Q: What is the starting design, and how does it sit? The target is the phosphatidylglycerol/phosphatidylinositol transfer protein of Thamnocephalis sphaerospora.

Target: MLARTSVVFLAGLALAASQVTAQSSAGDLEFTGCNPGAQYPLSVHSIRVSPSPPKFGAPVKVTAVGDLSSTVSQGARAIITAKLGPFTQSREFNICSGSANSKLACPIAPGSNKRISITADLPDIPLRDENVELNVQLVNSDETTLVCLNTNVVIA

Starting nanobody: QVQLQESGGGLVQPGGSLRLSCAASGRVFSDDPKSWFRQAPGKEREFVAVAKGGGGDTFYADSVQGRFTVSRDDAKNTVYLQMNSLKPEDTAVYYCAILKNDGDIWSEFYWGQGTQVTVSA

Computed backbone of the complex, before any changes:
């Protein structure tokens, strides 16, 4: 809780984030763009996790819904960087069909309310209620960034 | 498979010192972060210190900064925690943990069995 107290001081500006969290349905994540003002081909409306909260040693499904202004091509991938305290790691995986973690049929045509889902197995760690900082970057097959987001998830 | 065994715990008076050791067996690389966690009775396990990679970067929880020093001897596959100026609130089971990049999606922590440290008058 002391780390959250320190985050609360830094997040004095995030009192609105607490109010936004109160406006969210169960499983919705608060998120921000990696570069303020940047426009990405994927404009995300919501990110949901299931179960909520996620648990160490169990699978989690992450679903993003958003508007897509360009085609997501076969070979598109997610780059996820996770930070748990001083520990940081990054993983990359294909978001299109043929991946163990995804059933998306690529290509995905532009349009509104597109849905992208990723399932991941969380490591089995004997810790509880840990805040994990996440950077999620979706990259198209041509190396262009589809979206880049930052979020925090408490994992039970 | 990596196995970790802590040693060096015991009973010590406030202001005293202890040195914990953690012997690792199996494949452990110099770039694998080597860390210490602790768990006090009735509390969640918490981070104490880490030696990240072979470059010597170390990080400490605020509660132990300036009193504890993590170090390692890669030739012996051993990580150490020097604990100075011990306080009653340092009483806990101390766990060695090594983060290895051998999981399917994420790196996994390998944990020792723990060693008891008790700080009391």

A: All structures and outcomes here are computed predictions, untested by experiment. Numbering runs sequentially along each chain, with no antibody scheme. The binder gathers CDR and framework side chains around target Pro86 and Phe87. Its CDR3 lies along target Gln89 and Arg91, while its framework meets the target loop from Ile125 to Arg128. Each round makes substitutions in the reference, the best design so far.

Q: Binder Pro33, in CDR1, rests against target Phe87. Is P33D predicted to enhance binding?

A: Yes, greatly, and it becomes the reference. Asp33 still touches Phe87, but the pose shifts. The backbones of binder Lys100 and Gly103 now hydrogen-bond to target Gln89 and Arg91 respectively, and binder Ile105 reaches target Ile80. Binder Asn101 and Ser107 lose their bonds to Arg91, and binder Trp106 leaves target Pro123. Removing proline's rigidity may let the loops settle differently.

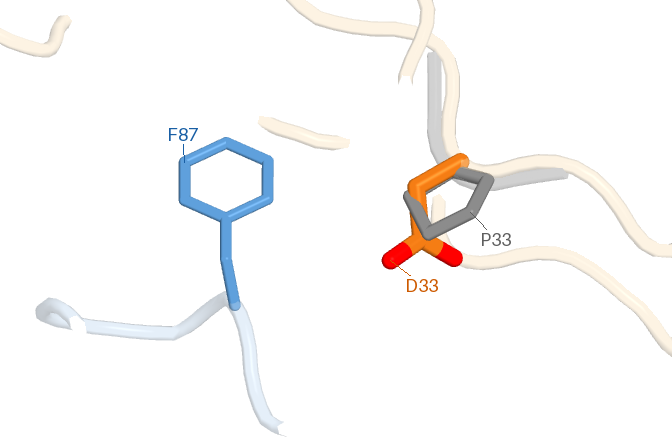
P33D beside target Phe87, with the old binder laid onto the new pose, the old side chain gray, the new one orange and the target blue. Throughout, dashed lines are the polar contacts of just the one model drawn; a bond that most other predictions lack is treated as absent in the text.

Q: Binder Ser35 touches target Phe87, and binder Phe109, in CDR3, touches both Phe87 and target Ile125. Should I prioritize S35Y/F109V?

A: No, predicted binding falls sharply, and no reliable pose emerges. Tyrosine may crowd Phe87 while valine leaves a gap, but the two effects cannot be separated.

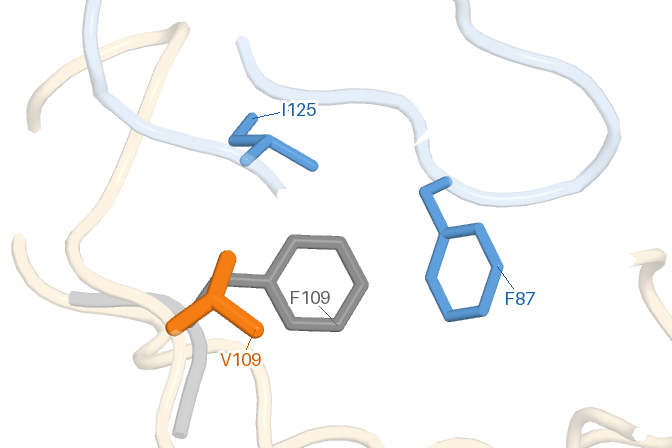
F109V with target Phe87 and Ile125, the variant laid onto the earlier pose.

Q: Binder Asp104 only grazes target Gln89 and Arg91. Changing it along with Ser35, would S35R/D104R bind weaker or stronger?

A: Much weaker, by prediction, and the binder cannot be placed with confidence. Arginine may be too bulky at 35, or repelled by Arg91 at 104.

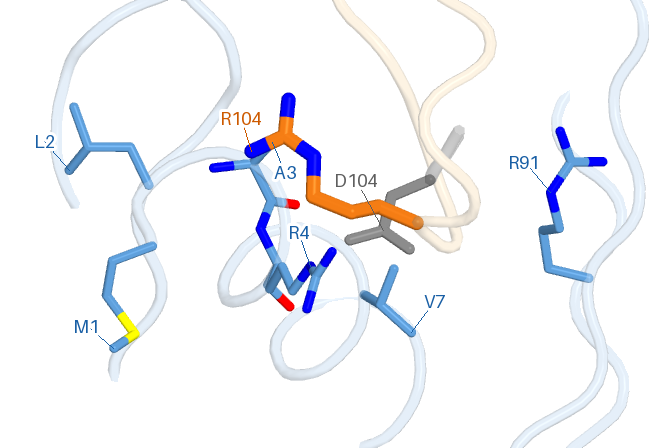
D104R with target Met1 to Arg4, Val7 and Arg91, the variant laid onto the earlier pose.

Q: Binder Trp106 contacts target Ala82, Lys83, Leu84, Gln89 and Val132, with a backbone hydrogen bond to Gln89. Pairing it with the lightly engaged Asp104, which binds more tightly, D104P/W106F or the reference?

A: The variant is predicted to, and it becomes the new reference. Phe106 trades target Val132 for Phe87 and keeps the other contacts, while Pro104 stays at the margin. The smaller ring may fit better, or proline may steady CDR3; neither can be credited alone.

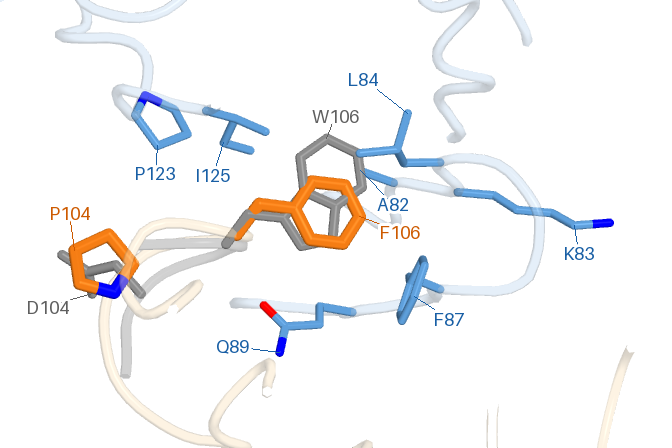
D104P/W106F with target Ala82, Lys83, Leu84, Phe87, Gln89, Pro123 and Ile125.

Q: Binder Phe106 now lies against target Ala82, Lys83, Leu84, Phe87 and Gln89. True or false: F106M would favor binding.

A: False; it is predicted to disfavor it. Met106 keeps the backbone bond and exchanges target Lys83 for Thr88. Its flexible, unbranched chain may fill this patch less snugly.

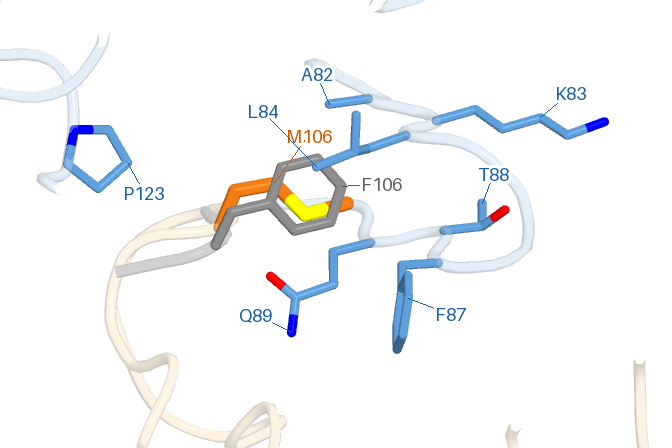
F106M with target Ala82, Lys83, Leu84, Phe87, Thr88, Gln89 and Pro123.

Q: Binder Phe109 bridges target Phe87 and Ile125. Does F109I enhance binding?

A: No, modelled binding drops steeply. Ile109 keeps Ile125 but loses Phe87. The ring's reach probably matters, which also fits the earlier variant containing valine here.

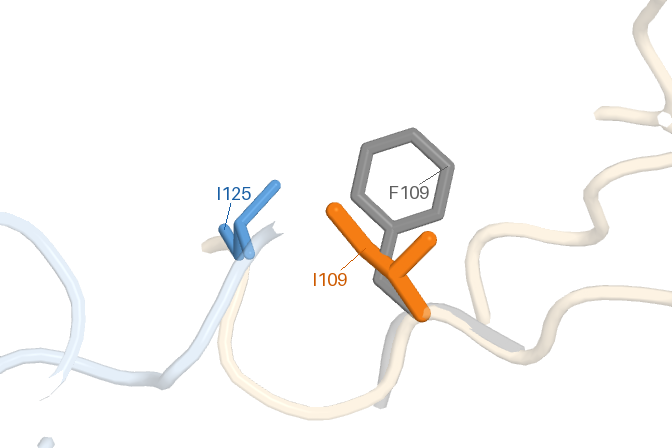
F109I with target Ile125, the old binder laid onto the new pose.

Q: Binder Lys100 hydrogen-bonds to target Gln89 through its backbone. Should I prioritize K100P?

A: No, expected binding is far lower. The bond survives, but binder Phe109 loses target Ile125. Proline's restricted backbone may distort CDR3 further along.

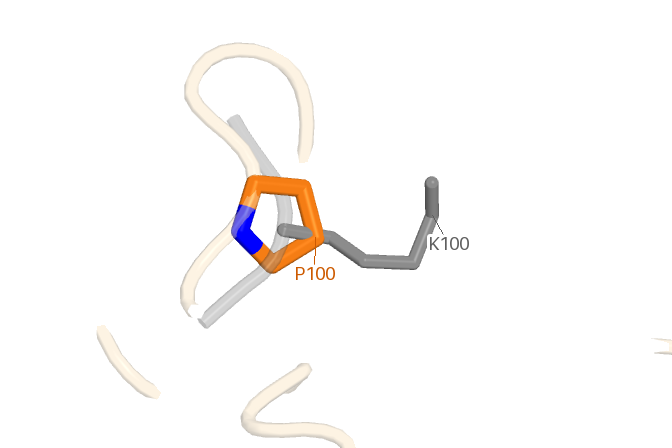
K100P, with no target residue close enough to draw.

Q: Binder Asn101 skims target Gln89 and Arg91, and binder Ser107 skims target Pro123. Would N101P/S107N be weaker or stronger?

A: Far weaker, the predictions say. Pro101 gains a backbone bond to Arg91, and Asn107 stays peripheral. However, binder Phe37 trades target Phe87 for Pro126, binder Arg45 loses target Leu127, and binder Ile105 loses Gln89. The loop changes seem to unsettle the wider interface, though either could be responsible.

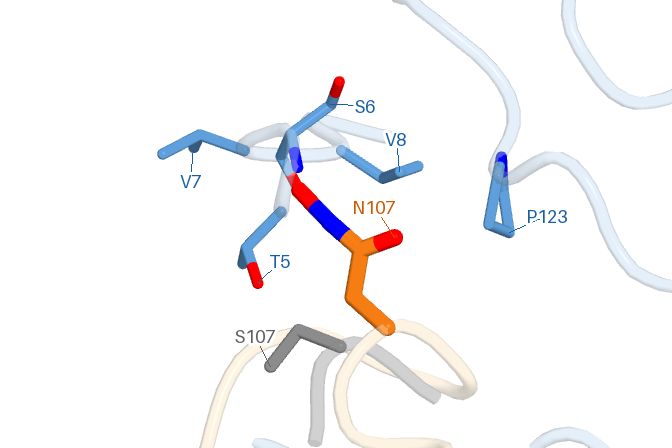
S107N with target Thr5 to Val8 and Pro123, the old binder laid onto the new pose.

Q: Binder Lys100 has its backbone bond to target Gln89, and binder Asp102 brushes target Arg91. Which binds more tightly, K100H/D102L or the reference?

A: Neither; their predicted binding looks equivalent, so the reference stays. His100 keeps the bond, while the Leu102 backbone and binder Asn101 gain bonds to Arg91. Additional hydrogen bonds need not help, perhaps because they only replace bonds to water.

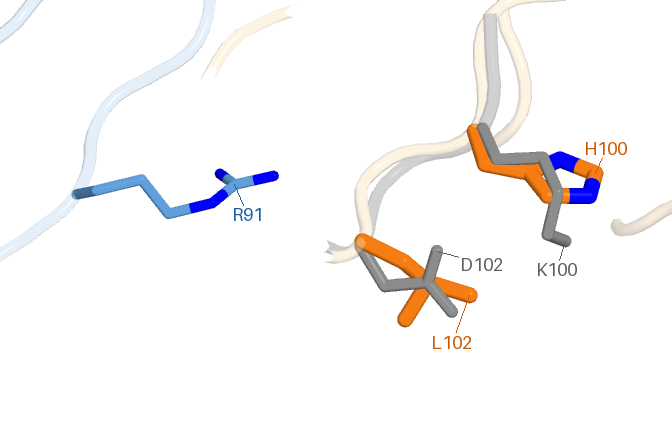
K100H/D102L with target Arg91.

Q: Binder Ile105 nestles against target Ile80, Ala82, Gln89 and Arg91. True or false: I105S would favor binding.

A: False; a large loss is predicted. Ser105 makes only a backbone bond to Arg91, and the pose shifts. Binder Phe106 leaves target Lys83, Leu84 and Phe87 for Ile80, Arg91 and Phe93. It appears to move into the vacated space, suggesting that hydrophobic bulk at 105 holds the loop in register.

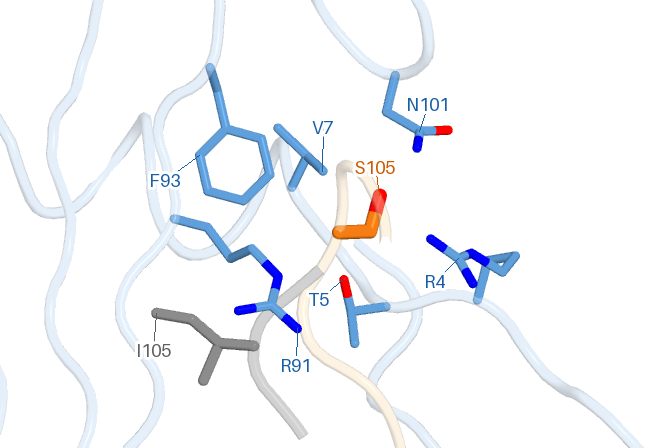
I105S with target Arg4, Thr5, Val7, Arg91, Phe93 and Asn101, the old binder laid onto the new pose.

Q: Binder Ser35 sits against target Phe87. Does S35N enhance binding?

A: No, computed binding is greatly reduced. Asn35 still touches Phe87, so the contacts do not explain it. Limited room is plausible, since the variants with tyrosine and arginine here also fared badly.

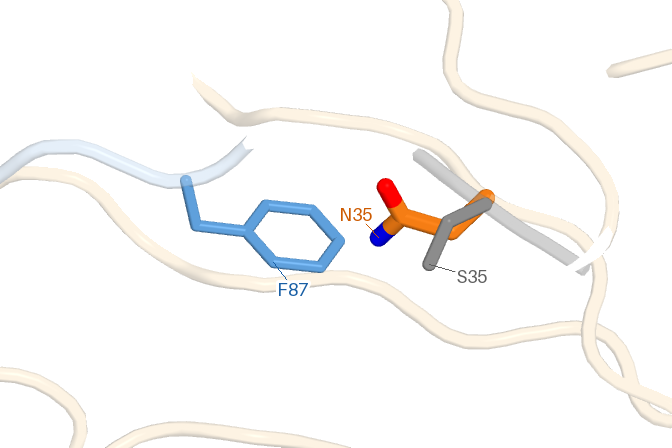
S35N with target Phe87.

Q: Binder Phe106 covers target Ala82 to Leu84, Phe87 and Gln89. Should I prioritize F106L?

A: No particular reason to; predicted binding is about unchanged. Leu106 loses Lys83 and Leu84 but keeps the rest, including the backbone bond, and binder Ser107 settles against target Pro123. A ring seems optional here, with branched leucine serving better than methionine.

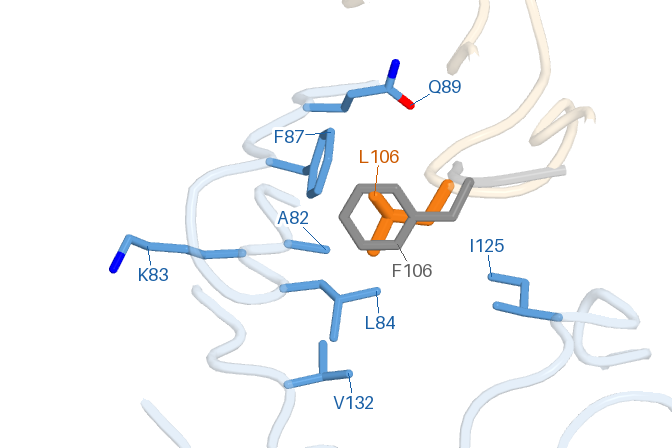
F106L with target Ala82, Lys83, Leu84, Phe87, Gln89, Ile125 and Val132.

Q: Binder Leu99, in CDR3, touches target Phe87 and Gln89. Would L99K be weaker or stronger?

A: Weaker, according to the prediction. Lys99 keeps only Phe87, and the backbone bond to Gln89 passes from binder Lys100 to Gly103. A charged side chain probably suits this nonpolar neighborhood poorly.

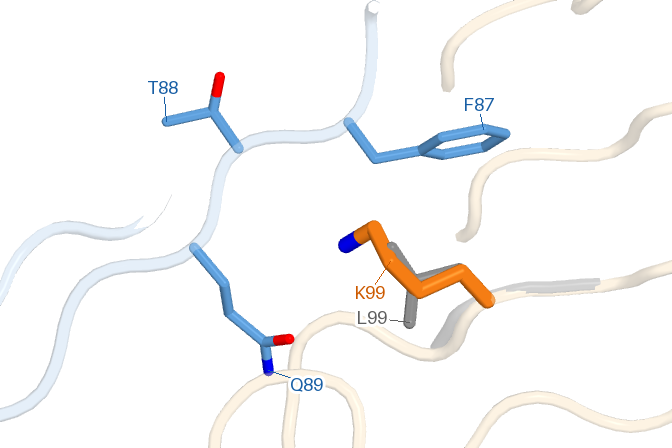
L99K with target Phe87, Thr88 and Gln89, the old binder laid onto the new pose.

Q: Binder Ser107 has only glancing contact with target Pro123. How does S107T compare with the reference?

A: They look equivalent in predicted binding. Thr107 is just as peripheral, so its extra methyl group probably has little to do.

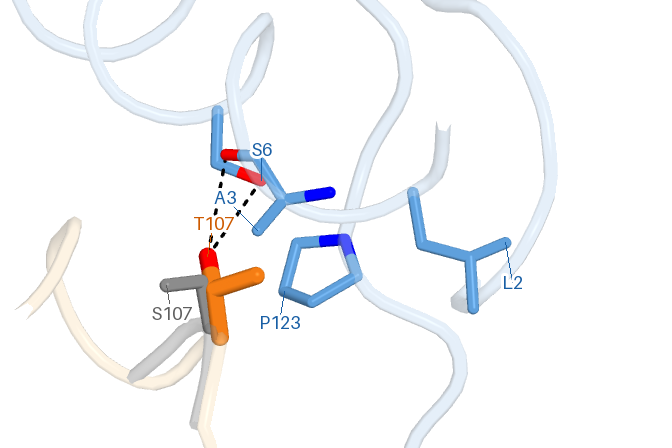
S107T with target Leu2, Ala3, Ser6 and Pro123, the old binder laid onto the new pose.

Q: Binder Ile105 contacts target Ile80, Ala82, Gln89 and Arg91. True or false: I105F would favor binding.

A: False; it is predicted to make little difference. Phe105 keeps those partners and adds target Ser90 and Phe93, while binder Asn101 bonds to Arg91. Isoleucine apparently supplies enough hydrophobic bulk already.

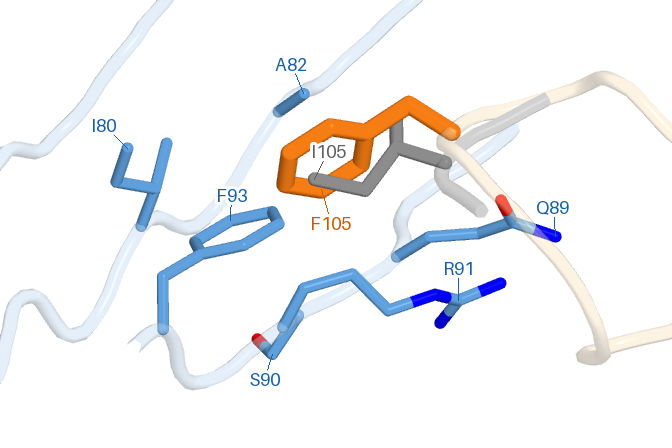
I105F with target Ile80, Ala82, Gln89, Ser90, Arg91 and Phe93.

Q: Binder Asp102 is at the fringe of target Arg91. Does D102Y enhance binding?

A: No, modelled binding is essentially unaltered. Tyr102 hardly meets Arg91 either, suggesting that the negative charge contributed little.

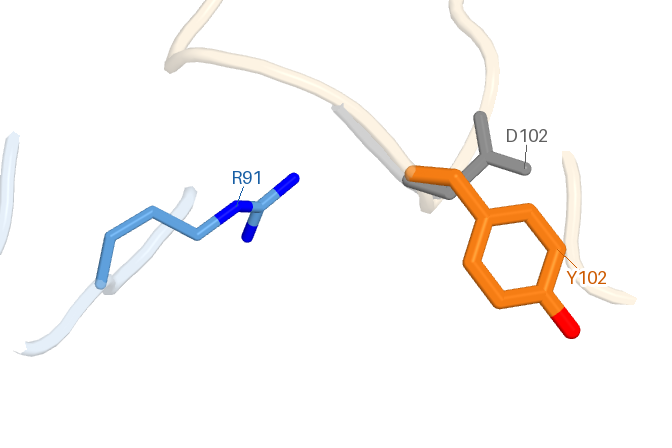
D102Y with target Arg91.

Q: Which design is best overall?

A: P33D/D104P/W106F, which has a confidently modelled interface and is predicted to bind far better than the start.

Final nanobody: QVQLQESGGGLVQPGGSLRLSCAASGRVFSDDDKSWFRQAPGKEREFVAVAKGGGGDTFYADSVQGRFTVSRDDAKNTVYLQMNSLKPEDTAVYYCAILKNDGPIFSEFYWGQGTQVTVSA

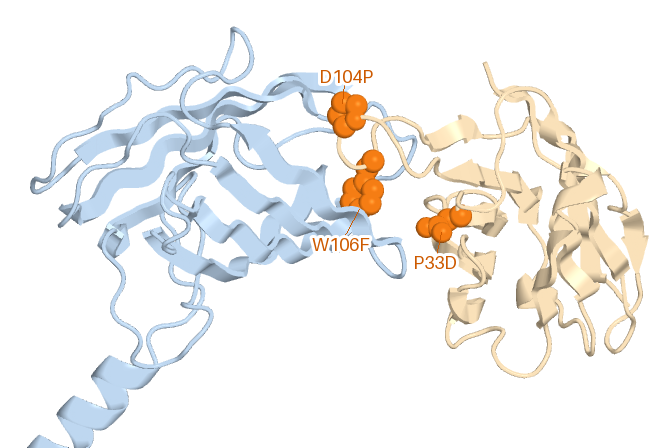
The final complex, with the target pale blue, the binder pale orange and the side chains that differ from the start as orange spheres.

Q: What does this target want from a binder?

A: The predictions favor a largely hydrophobic cradle around target Phe87. On the binder, that means phenylalanine at 109, leucine over lysine at 99 and a small serine at 35, with aspartate over proline at 33. Binder Phe37, Phe47 and Val50 complete the cradle, and Glu44, Arg45 and Trp111 meet target Pro126 to Arg128, though none of these was varied.

Along the target strands, the predictions favor isoleucine or phenylalanine at binder position 105 and phenylalanine or leucine at 106, with CDR3 backbone bonds to target Gln89 and Arg91. Binder positions 102 and 107 tolerate some change without gain. They disfavor enlarging binder Ser35, shrinking Ile105 or Phe109, methionine at 106 and proline at 100. Proline at 104 is part of the best design, but its own contribution remains unknown.